Designing a Minibinder for a Peptostreptococcus DUF1492 Protein

The target is a DUF1492 domain-containing protein from Peptostreptococcus, and the sequence used may cover just one domain.

Target sequence: MDKKMVKANLQRVYLIKKNIKTLEEQLMEIDTKIKGGAITYSEKVQTSGLGSTESLMCKAVDLQYKINSIISEKLKLIDEIVGNIYKINDNTLEIILKMRYIDCYNWEKIAEKTGYTIRQVHRLHNRALEKYSHIIEF

The site is a long, mostly helical surface where leucines and isoleucines lie among polar and charged residues. The binder has 73 residues, forming two helices joined by an acidic loop.

Starting binder: NQIEFLKGMIAILKAMIRNLQGTDDSDDFLSEDDDDEDDVEVFAEANYEMNKPLIEPLQDFISDIEAEIAKQQ

Structure prediction before any mutation:
């Protein structure tokens, strides 16, 4: 697997975390409107014959379950990637990959936190990608 | 009124679809790589594939809400 595909595999974590955060925020917004709207509808809809609004609320709940199911699938994928990083069994290389792809630090921050030069961080990163590629080979 | 509530729901759902179809935030993290700029296209495609299963259910729900608005007008 070439270096580009290995990096893409790892960089999925950043995209997944960003998507999960956005989905969770939007789920909370939808949930707030459903609960606030359901109270308002209950007061206004106590007249007979308005079951269609209740049907929409049920569909909203079904949608929330679907979104949560997708979030769970995305979290499982992150767990798989983290597990693969730990299969490297080289603490230094694992730390570099974790800081870059799980913690999403920029290269300067990784150098600061590890005490390595930026050049050494990039060298370790290239080596870590090589090790990781052998773990995820398909 | 009830129509304004339903339109508010549509607005939230459309914003969700837009976020799932693309990232409009700055991607300094992704653009910081020193080796390969081609990764940007691979990430966009992979991101869409992960989000794709939510888009149709969201669009279907928007359509259901639009139909309810039409019934009440």
């Amino acid at each position: 697997m070439d270096k580009k595909m290995v990096k893409a595999n790892l960089q999925r974590v950043y995209l997944i975390k960003k998507n999960i955060k956005t989905l969770e925020e939007q789920l909370m917004e939808i949930d707030t409107k459903i609960k606030g709207g359901a109270i308002t509808y209950s007061e206004k809809v106590q007249t007979s014959g308005l079951g269609s609004t209740e049907s929409l609320m049920c569909k909203a709940v079904d949608l929330q379950y679907k979104i949560n199911s997708i979030i769970s699938e995305k979290l499982k994928l992150i767990d798989e990637i983290v597990g693969n990083i730990y299969k490297i069994n080289d603490n230094t290389l694992e730390i570099i990959l974790k800081m870059r792809y799980i913690d999403c630090y920029n290269w300067e921050k990784i150098a600061e936190k590890t005490g390595y030069t930026i050049r050494q961080v990039h060298r370790l990163h290239n080596r870590a990608l090589e090790k990781y590629s052998h773990i995820i080979e398909f | 009124n009830q129509i304004e509530f339903l339109k508010g729901m549509i607005a939230i759902l459309k914003a969700m679809i837009r976020n799932l179809q693309g990232t409009d935030d700055s991607d300094d993290f992704l653009s910081e790589d020193d080796d390969d700029e081609d990764d940007v296209e691979v990430f966009a495609e992979a991101n869409y594939e992960m989000n794709k299963p939510l888009i149709e259910p969201l669009q279907d729900f928007i359509s259901d809400i639009e139909a309810e608005i039409a019934k009440q007008q």

Structures here are computed rather than measured, as is every verdict on whether binding rises, falls or holds. Each candidate applies mutations to the working design, meaning the best binder so far.

1. Asp27→Thr replaces a loop residue salt-bridged to target Lys18, and Glu68→Asp shortens a second-helix residue that hydrogen-bonds to target Ser52 and touches Leu56. The predicted affinity trails that of the starting design, which is retained. Thr27 has no stable partner, while Asp68 turns to target Lys59. That new salt bridge apparently does not repay the lost contacts, though either mutation could be responsible.

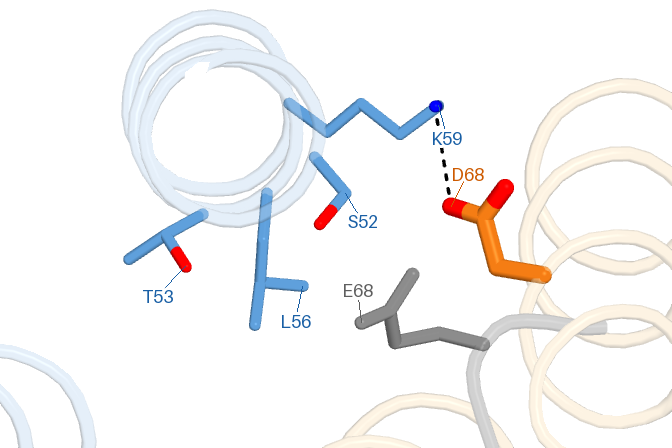
Glu68→Asp, with the old side chain in gray, the new in orange, and target Ser52, Leu56 and Lys59 in blue. Dashes in these pictures mark polar contacts in a single prediction; the text follows the consensus of the predictions, so the two can differ.

2. In the second helix, Ala46→Ile enlarges a residue with no stable contact, and Phe61→Leu trims one lying against target Lys59, Ala60 and Leu63. The computed outcome for engagement of the target is an improvement, and both mutations are kept. Ile46 reaches target Arg12, and Leu61 rests on target Ala60. Arginine's long stem offers nonpolar surface, so added packing there is a plausible contributor.

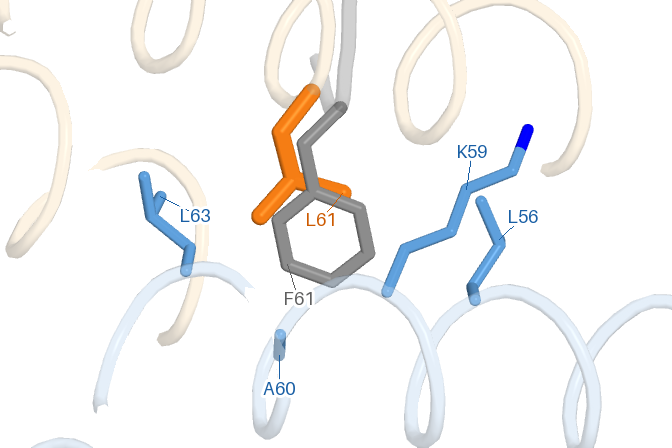
Phe61→Leu beside target Lys59, Ala60 and Leu63.

3. Ile12→Pro alters a first-helix residue touching target Glu29, Ile30 and Lys33, and Ala15→Lys one whose backbone bonds to target Gln26. Asp33→Glu lengthens a loop contact with target Lys7, Arg100 and Trp107, and Asn47→Gln a second-helix contact with target Leu15. With these applied, binding is expected to go up, and all four are carried forward. Pro12 meets target Gln26 and Ile30, Lys15 lies along target Gln26, and Gln47 keeps its partner. Glu33 adds a salt bridge to target Lys7. Proline usually strains a helix, so the gain is surprising, and no single mutation can be credited.

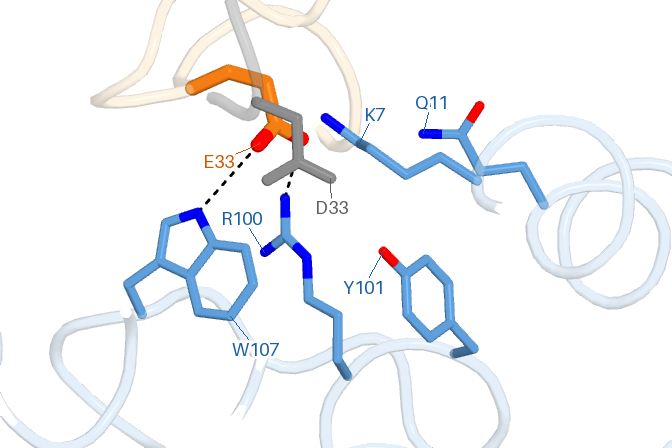
Asp33→Glu among target Lys7, Arg100 and Trp107.

4. Gln2→Glu, Phe5→Thr, Pro12→Ile and Asn19→Asp all fall in the first helix. Gln2 bonds to target Thr53, Phe5 covers target Lys33, Gly37, Tyr41 and Met57, and Pro12 touches target Gln26 and Ile30. Binder Asn19 hydrogen-bonds to target Asn19 and Thr22. Prediction places this candidate below the working design, so it is dropped. Glu2 keeps its bond and Ile12 shifts to target Glu29 and Lys33, but Thr5 disengages and Asp19 loses the hydrogen bonds. Aspartate lacks the amide's donor group, which may explain part of the loss.

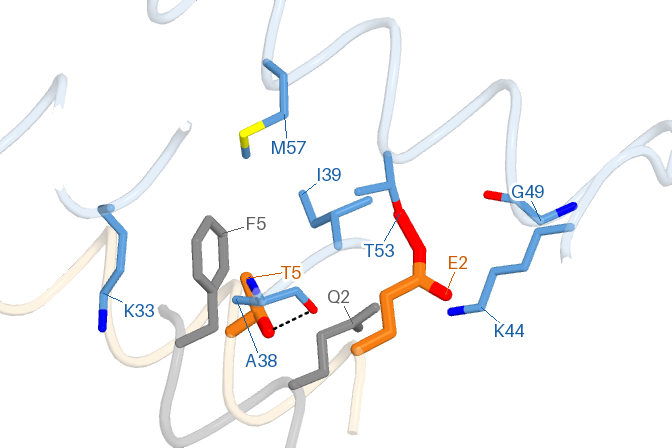
Phe5→Thr and Gln2→Glu near target Lys33, Thr53 and Met57.

5. Met9→Tyr changes a first-helix residue nestled among target Ile30, Lys33, Ile34 and Met57. It comes with Pro12→Arg and Asn19→Asp, at the contacts just described, and Leu61→Ala, opposite target Ala60 and Leu63. Modelled binding by this variant trails that of the working design. Tyr9 touches target Ile30, Ile34 and Ala60, while Arg12 pairs with target Glu29 but approaches the positive Lys33. Asp19 again lacks the hydrogen bonds, and Ala61 scarcely reaches the target. These costs probably outweigh the new salt bridge.

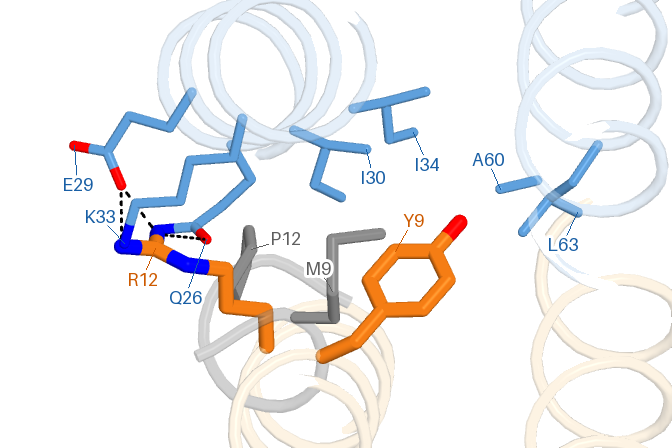
Met9→Tyr and Pro12→Arg with target Glu29, Ile30, Lys33 and Ile34.

6. In the loop, Glu33→Asp shortens the partner of target Lys7, Arg100 and Trp107, and Asp35→Gln neutralizes a residue without a stable contact. The predicted affinity roughly equals that of the working design, which stays. Asp33 holds target Arg100 and Trp107 but releases Lys7, and Gln35 remains free. Glutamate's extra reach therefore seems unlikely to have driven the gain in candidate 3.

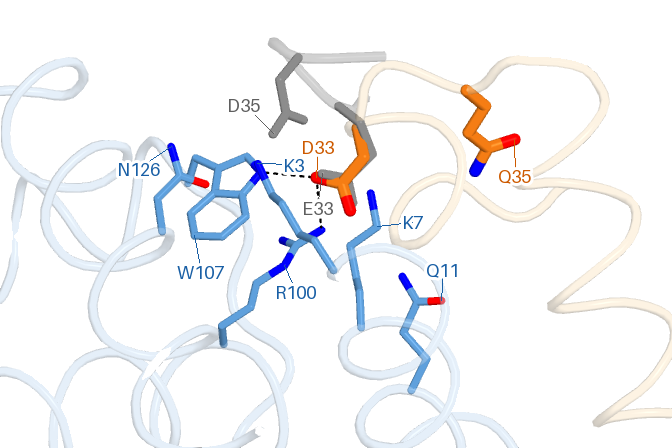
Glu33→Asp and Asp35→Gln near target Lys7, Arg100 and Trp107.

7. Asp35→Ala changes that same free loop residue, while Glu68→Phe replaces the acid that bonds to target Ser52 and touches Leu56. The computed outcome is a large loss of engagement. Ala35 finds no partner, and Phe68 spreads over target Gly51, Ser52, Thr53 and Leu56 without the hydrogen bond. Since position 35 has just tolerated losing its charge, position 68 is the likelier cause. As in candidate 1, the bond to target Ser52 seems worth keeping.

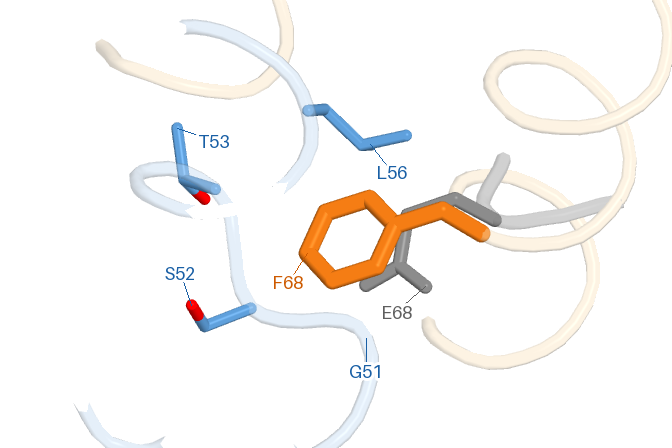
Glu68→Phe beside target Gly51, Ser52, Thr53 and Leu56.

8. Gln2→Ser and Lys15→Tyr alter contacts with target Thr53 and Gln26, respectively. Asp34→Lys reverses a free loop charge, and Asp64→Arg reverses a second-helix charge paired with target Lys59. If these are applied, binding is expected to stay about flat, and none is adopted. Ser2 preserves the hydrogen bond, Tyr15 adds target Thr22, and Lys34 stays free. Arg64 lies against target Lys59 despite their like charges. Either the old salt bridge matters little or gains elsewhere offset it.

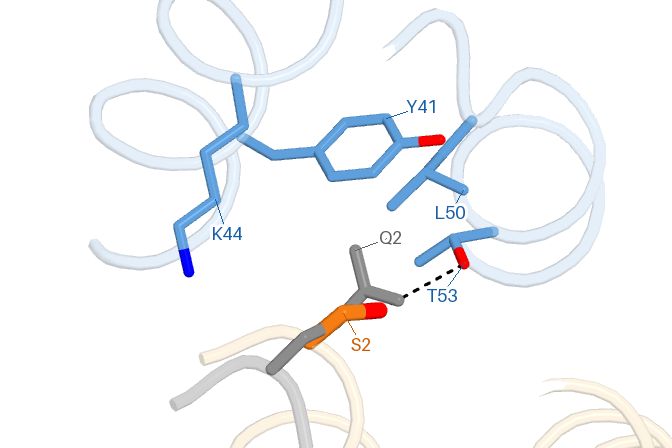
Gln2→Ser near target Tyr41 and Thr53.

9. Asp27→His and Glu32→Arg replace loop acids, the former grazing target Tyr14 and the latter target Arg100 and Trp107. The calculation places the pair below the working design. His27 settles against target Tyr14, but Arg32 makes no lasting contact. A positive side chain is probably unwelcome so near target Arg100, although its effect is not isolated.

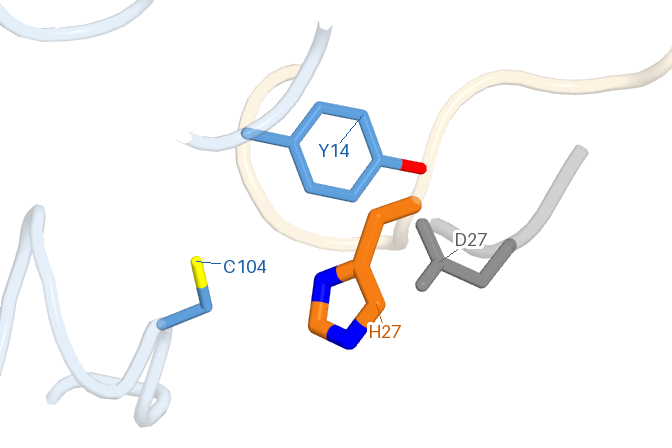
Asp27→His with target Tyr14 and Cys104.

10. Met9→Asn changes the contact around target Ile30 and Ile34, and Phe29→His alters a loop ring resting on target Tyr14, Arg100 and Cys104. Alongside come Lys15→Phe, at target Gln26, and Pro53→Asp, which skims target Lys66. Predicted binding by this variant falls far behind that of the working design. Phe15 adds target Thr22 and Asp53 stays peripheral, while Asn9 and His29 give up most or all of their packing. Putting polar groups at these hydrophobic contacts is the likely cost.

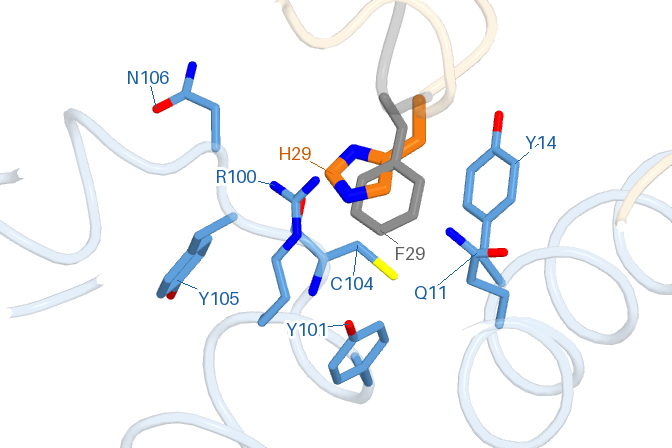
Phe29→His near target Tyr14, Arg100 and Cys104.

11. In the second helix, Asn51→Phe replaces a hydrogen-bond partner of target Asn19, Leu54→Tyr enlarges a residue seated on target Ile67 and Ile70, and Pro57→Asp alters one grazing target Leu63 and Lys66. Gln2→Ser, at target Thr53, accompanies them. The computed affinity is far below that of the working design. Phe51 packs without hydrogen bonding, Tyr54 exchanges target Ile67 for Lys66, and Ser2 loosens. Asp57 gains a salt bridge to target Lys66, but the bulky rings may fit too poorly for it to compensate.

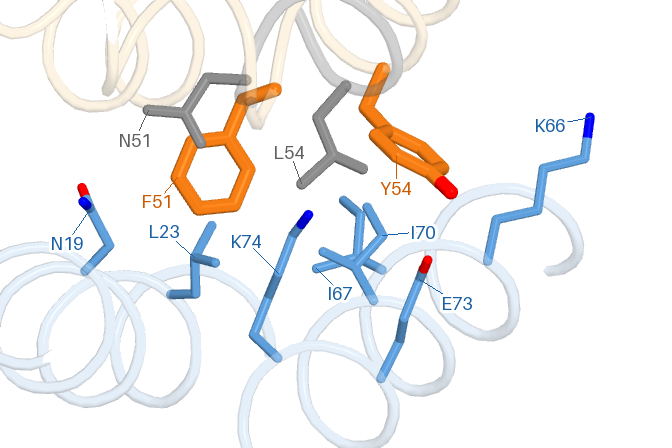
Leu54→Tyr and Asn51→Phe among target Asn19, Lys66, Ile67 and Ile70.

12. Met50→Leu changes a second-helix side chain spanning target Arg12, Leu15 and Ile16, while Gln72→Ile alters one near the binder's end that only brushes target Thr53. The modelled result for engagement is a large loss. Leu50 keeps target Leu15 and Ile16 but misses Arg12, and Ile72 has no stable partner. Methionine's long, unbranched shape may matter, though so small a contact change hardly explains the size of the drop.

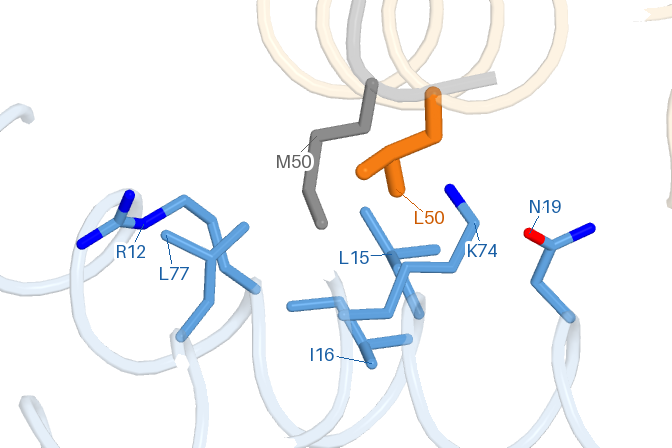
Met50→Leu beside target Arg12, Leu15 and Ile16.

13. Leu54→Asp and Leu58→Lys replace second-helix leucines that together cover target Leu63, Ile67 and Ile70. Phe5→Met changes the ring beside target Tyr41, and Glu37→Arg an unengaged residue. With these applied, binding is predicted to go down sharply. Asp54 bonds to target Asn19 and Lys74, Lys58 bonds to target Gln26, Met5 touches target Ala38 and Tyr41, and Arg37 stays free. The new polar contacts probably cannot repay the cost of stripping water from charges on a hydrophobic patch.

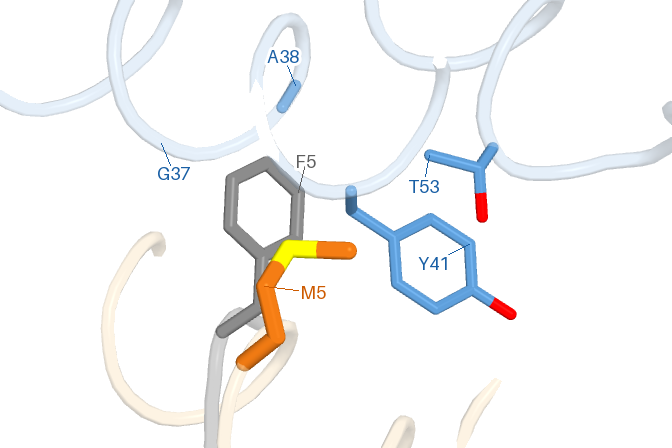
Phe5→Met near target Ala38 and Tyr41, with the old binder laid onto the new pose.

14. Asn19→Thr replaces the binder amide bonded to target Asn19 and Thr22. Asp27→Val alters a slight contact with target Tyr14, Glu32→Asp one with target Arg100 and Trp107, and Glu37→Asp a free residue. Prediction puts the set below the working design. Val27 and Asp37 change little. Asp32 engages target Lys7, Arg100 and Trp107, although binder Glu33 loses its bridge to that arginine. Thr19 merely touches target Thr22, again suggesting that the asparagine's hydrogen bonds matter.

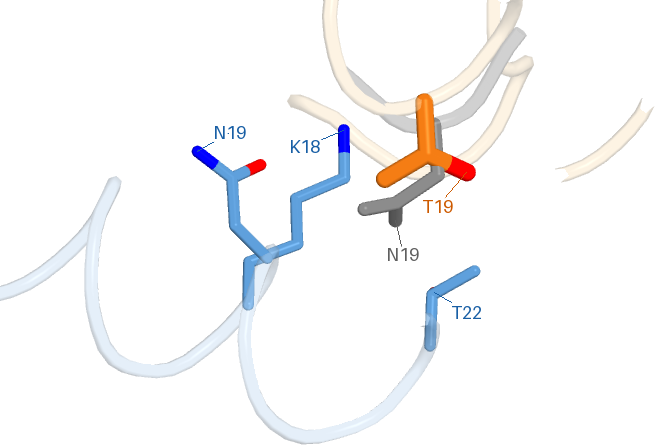
Binder Asn19→Thr with target Lys18, Asn19 and Thr22.

15. Phe5→Gly removes the ring covering target Lys33, Gly37, Tyr41 and Met57, and Phe29→Tyr modifies the ring on target Tyr14, Arg100 and Cys104. Glu32→Asp recurs near target Arg100, and Asp38→Glu lengthens an unengaged second-helix residue. Computed binding by this variant surpasses that of the working design, and all four are kept. Tyr29 holds target Tyr14 and Arg100, Glu38 reaches target Lys4, and Asp32 forms salt bridges to target Lys7 and Arg100 and a hydrogen bond to Trp107. Gly5 makes little contact, but binder Leu6 now packs against target Leu56 and Met57, perhaps standing in for the ring. Asp32 may help too, though it was not enough in candidate 14.

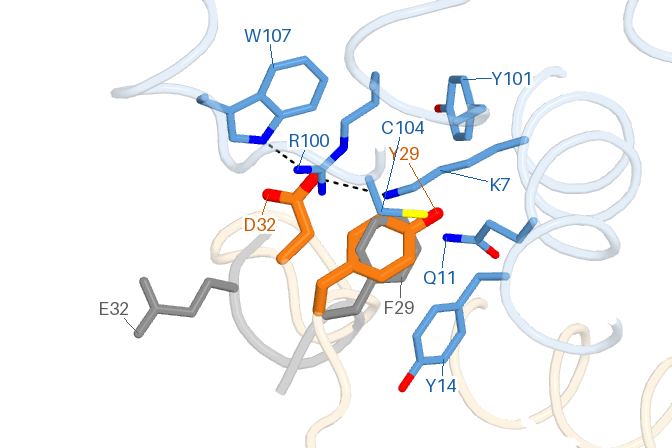
Phe29→Tyr and Glu32→Asp among target Lys7, Tyr14, Arg100 and Trp107.

16. Met50→Trp enlarges the residue on target Arg12, Ile16 and Lys74, and Leu61→Arg adds charge opposite target Lys59, Ala60 and Leu63. Lys15→His, at target Gln26, and Asp28→Leu, skimming target Tyr14, complete the set. The predicted affinity trails that of the working design by a wide margin. His15 bonds to target Gln26, Leu28 finds target Leu15, and Trp50 gains target Leu15 and Leu77 but loses a backbone bond to Lys74. Arg61 pairs with target Asp62 while nearing the positive Lys66. Excess bulk at 50 and charge at 61 are plausible causes.

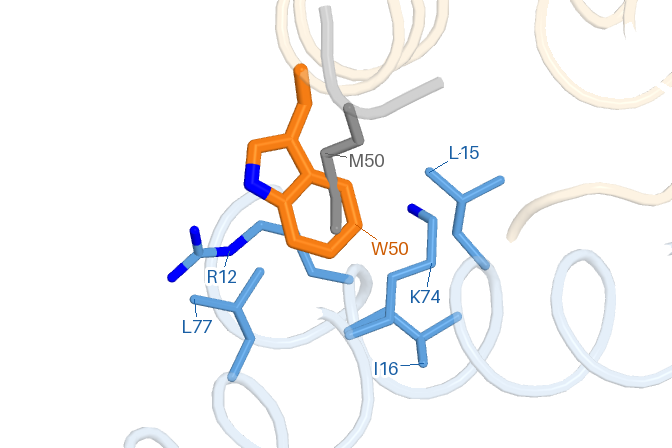
Met50→Trp beside target Arg12, Ile16, Lys74 and Leu77.

17. Leu6→Ile reshapes the contact with target Thr53, Leu56 and Met57, and Leu13→Gln changes a first-helix contact with target Ile30. Asp35→Met replaces an acid now paired with target Lys7, and Pro57→Leu a residue grazing target Leu63 and Lys66. The expected outcome is a large loss of engagement. Ile6 retains only target Leu56, Gln13 bonds to target Gln26, Met35 disengages, and Leu57 meets target Lys66. Weaker first-helix packing may be responsible, but the binder also shifts on the target, making blame hard to assign.

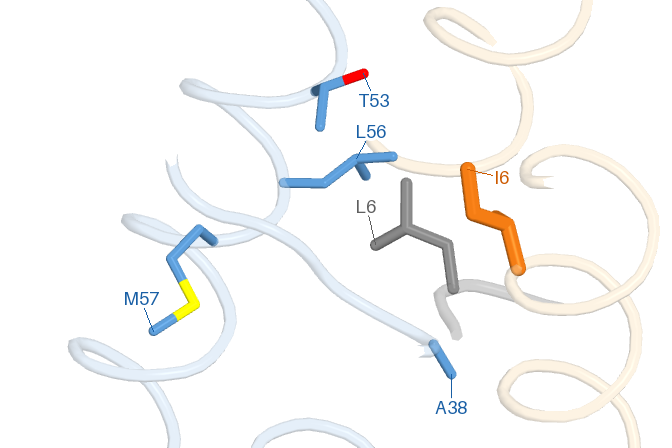
Leu6→Ile with target Thr53, Leu56 and Met57.

18. Asp36→Asn neutralizes a loop acid salt-bridged to target Lys4, and Glu38→Arg reverses a charge beside that lysine. Asn51→Lys replaces a partner of target Asn19, and Asp60→Gln alters a slight contact with target Lys59. If these are applied, modelled binding goes down steeply. Arg38 only brushes target Lys4, and the other new residues have no stable contacts. Removing acids and adding positive charge probably suits this lysine-rich surface poorly, and position 51 again loses its hydrogen bond.

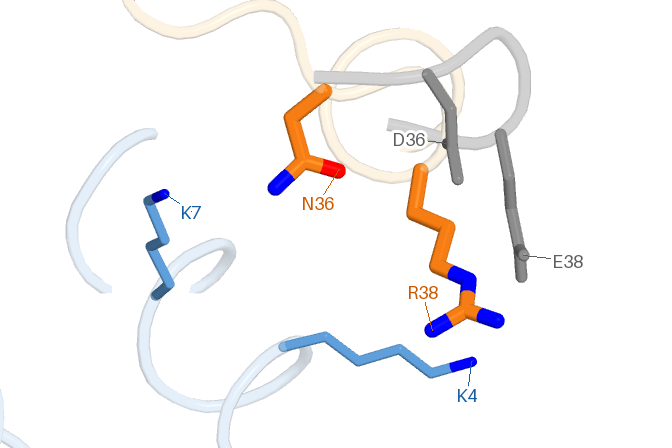
Glu38→Arg and Asp36→Asn near target Lys4 and Lys7.

The best design overall is candidate 15, which also carries the mutations of candidates 2 and 3. It is predicted to bind far better than the starting binder, and its interface is modelled with confidence.

Final binder: NQIEGLKGMIAPLKKMIRNLQGTDDSDDYLSDEDDDEEDVEVFAEIQYEMNKPLIEPLQDLISDIEAEIAKQQ

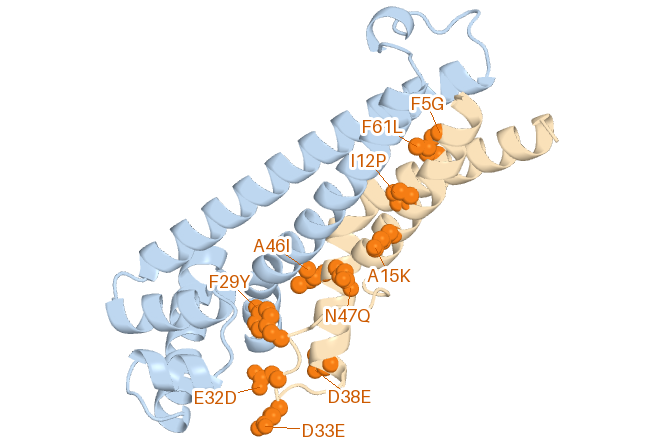
The final complex, with the target in pale blue, the binder in pale orange, and side chains that differ from the start as orange spheres.

The predictions favor a binder whose helices both present aliphatic side chains, although every lesson is inferred from mutations made in groups. On the first helix, Leu6, Met9, Leu13 and Met16 cover the surface around target Ile30 and Met57, and position 5 needs no ring. On the second, Ile46 and Met50 meet target Arg12, while Leu54, Leu58 and Leu61 follow the patch around target Leu63 and Ile67.

Around this packing, the predictions favor asparagines at binder positions 19 and 51 for hydrogen bonds to target Asn19, and glutamate at 68 to reach target Ser52. In and just beyond the loop, they favor phenylalanine or tyrosine at 29 and acids facing target Lys4, Lys7 and Arg100. They argue against positive charge in those acidic positions, polar replacements for the hydrophobic contacts, and aromatic bulk at binder positions 50, 51, 54 and 68, even when it creates new contacts.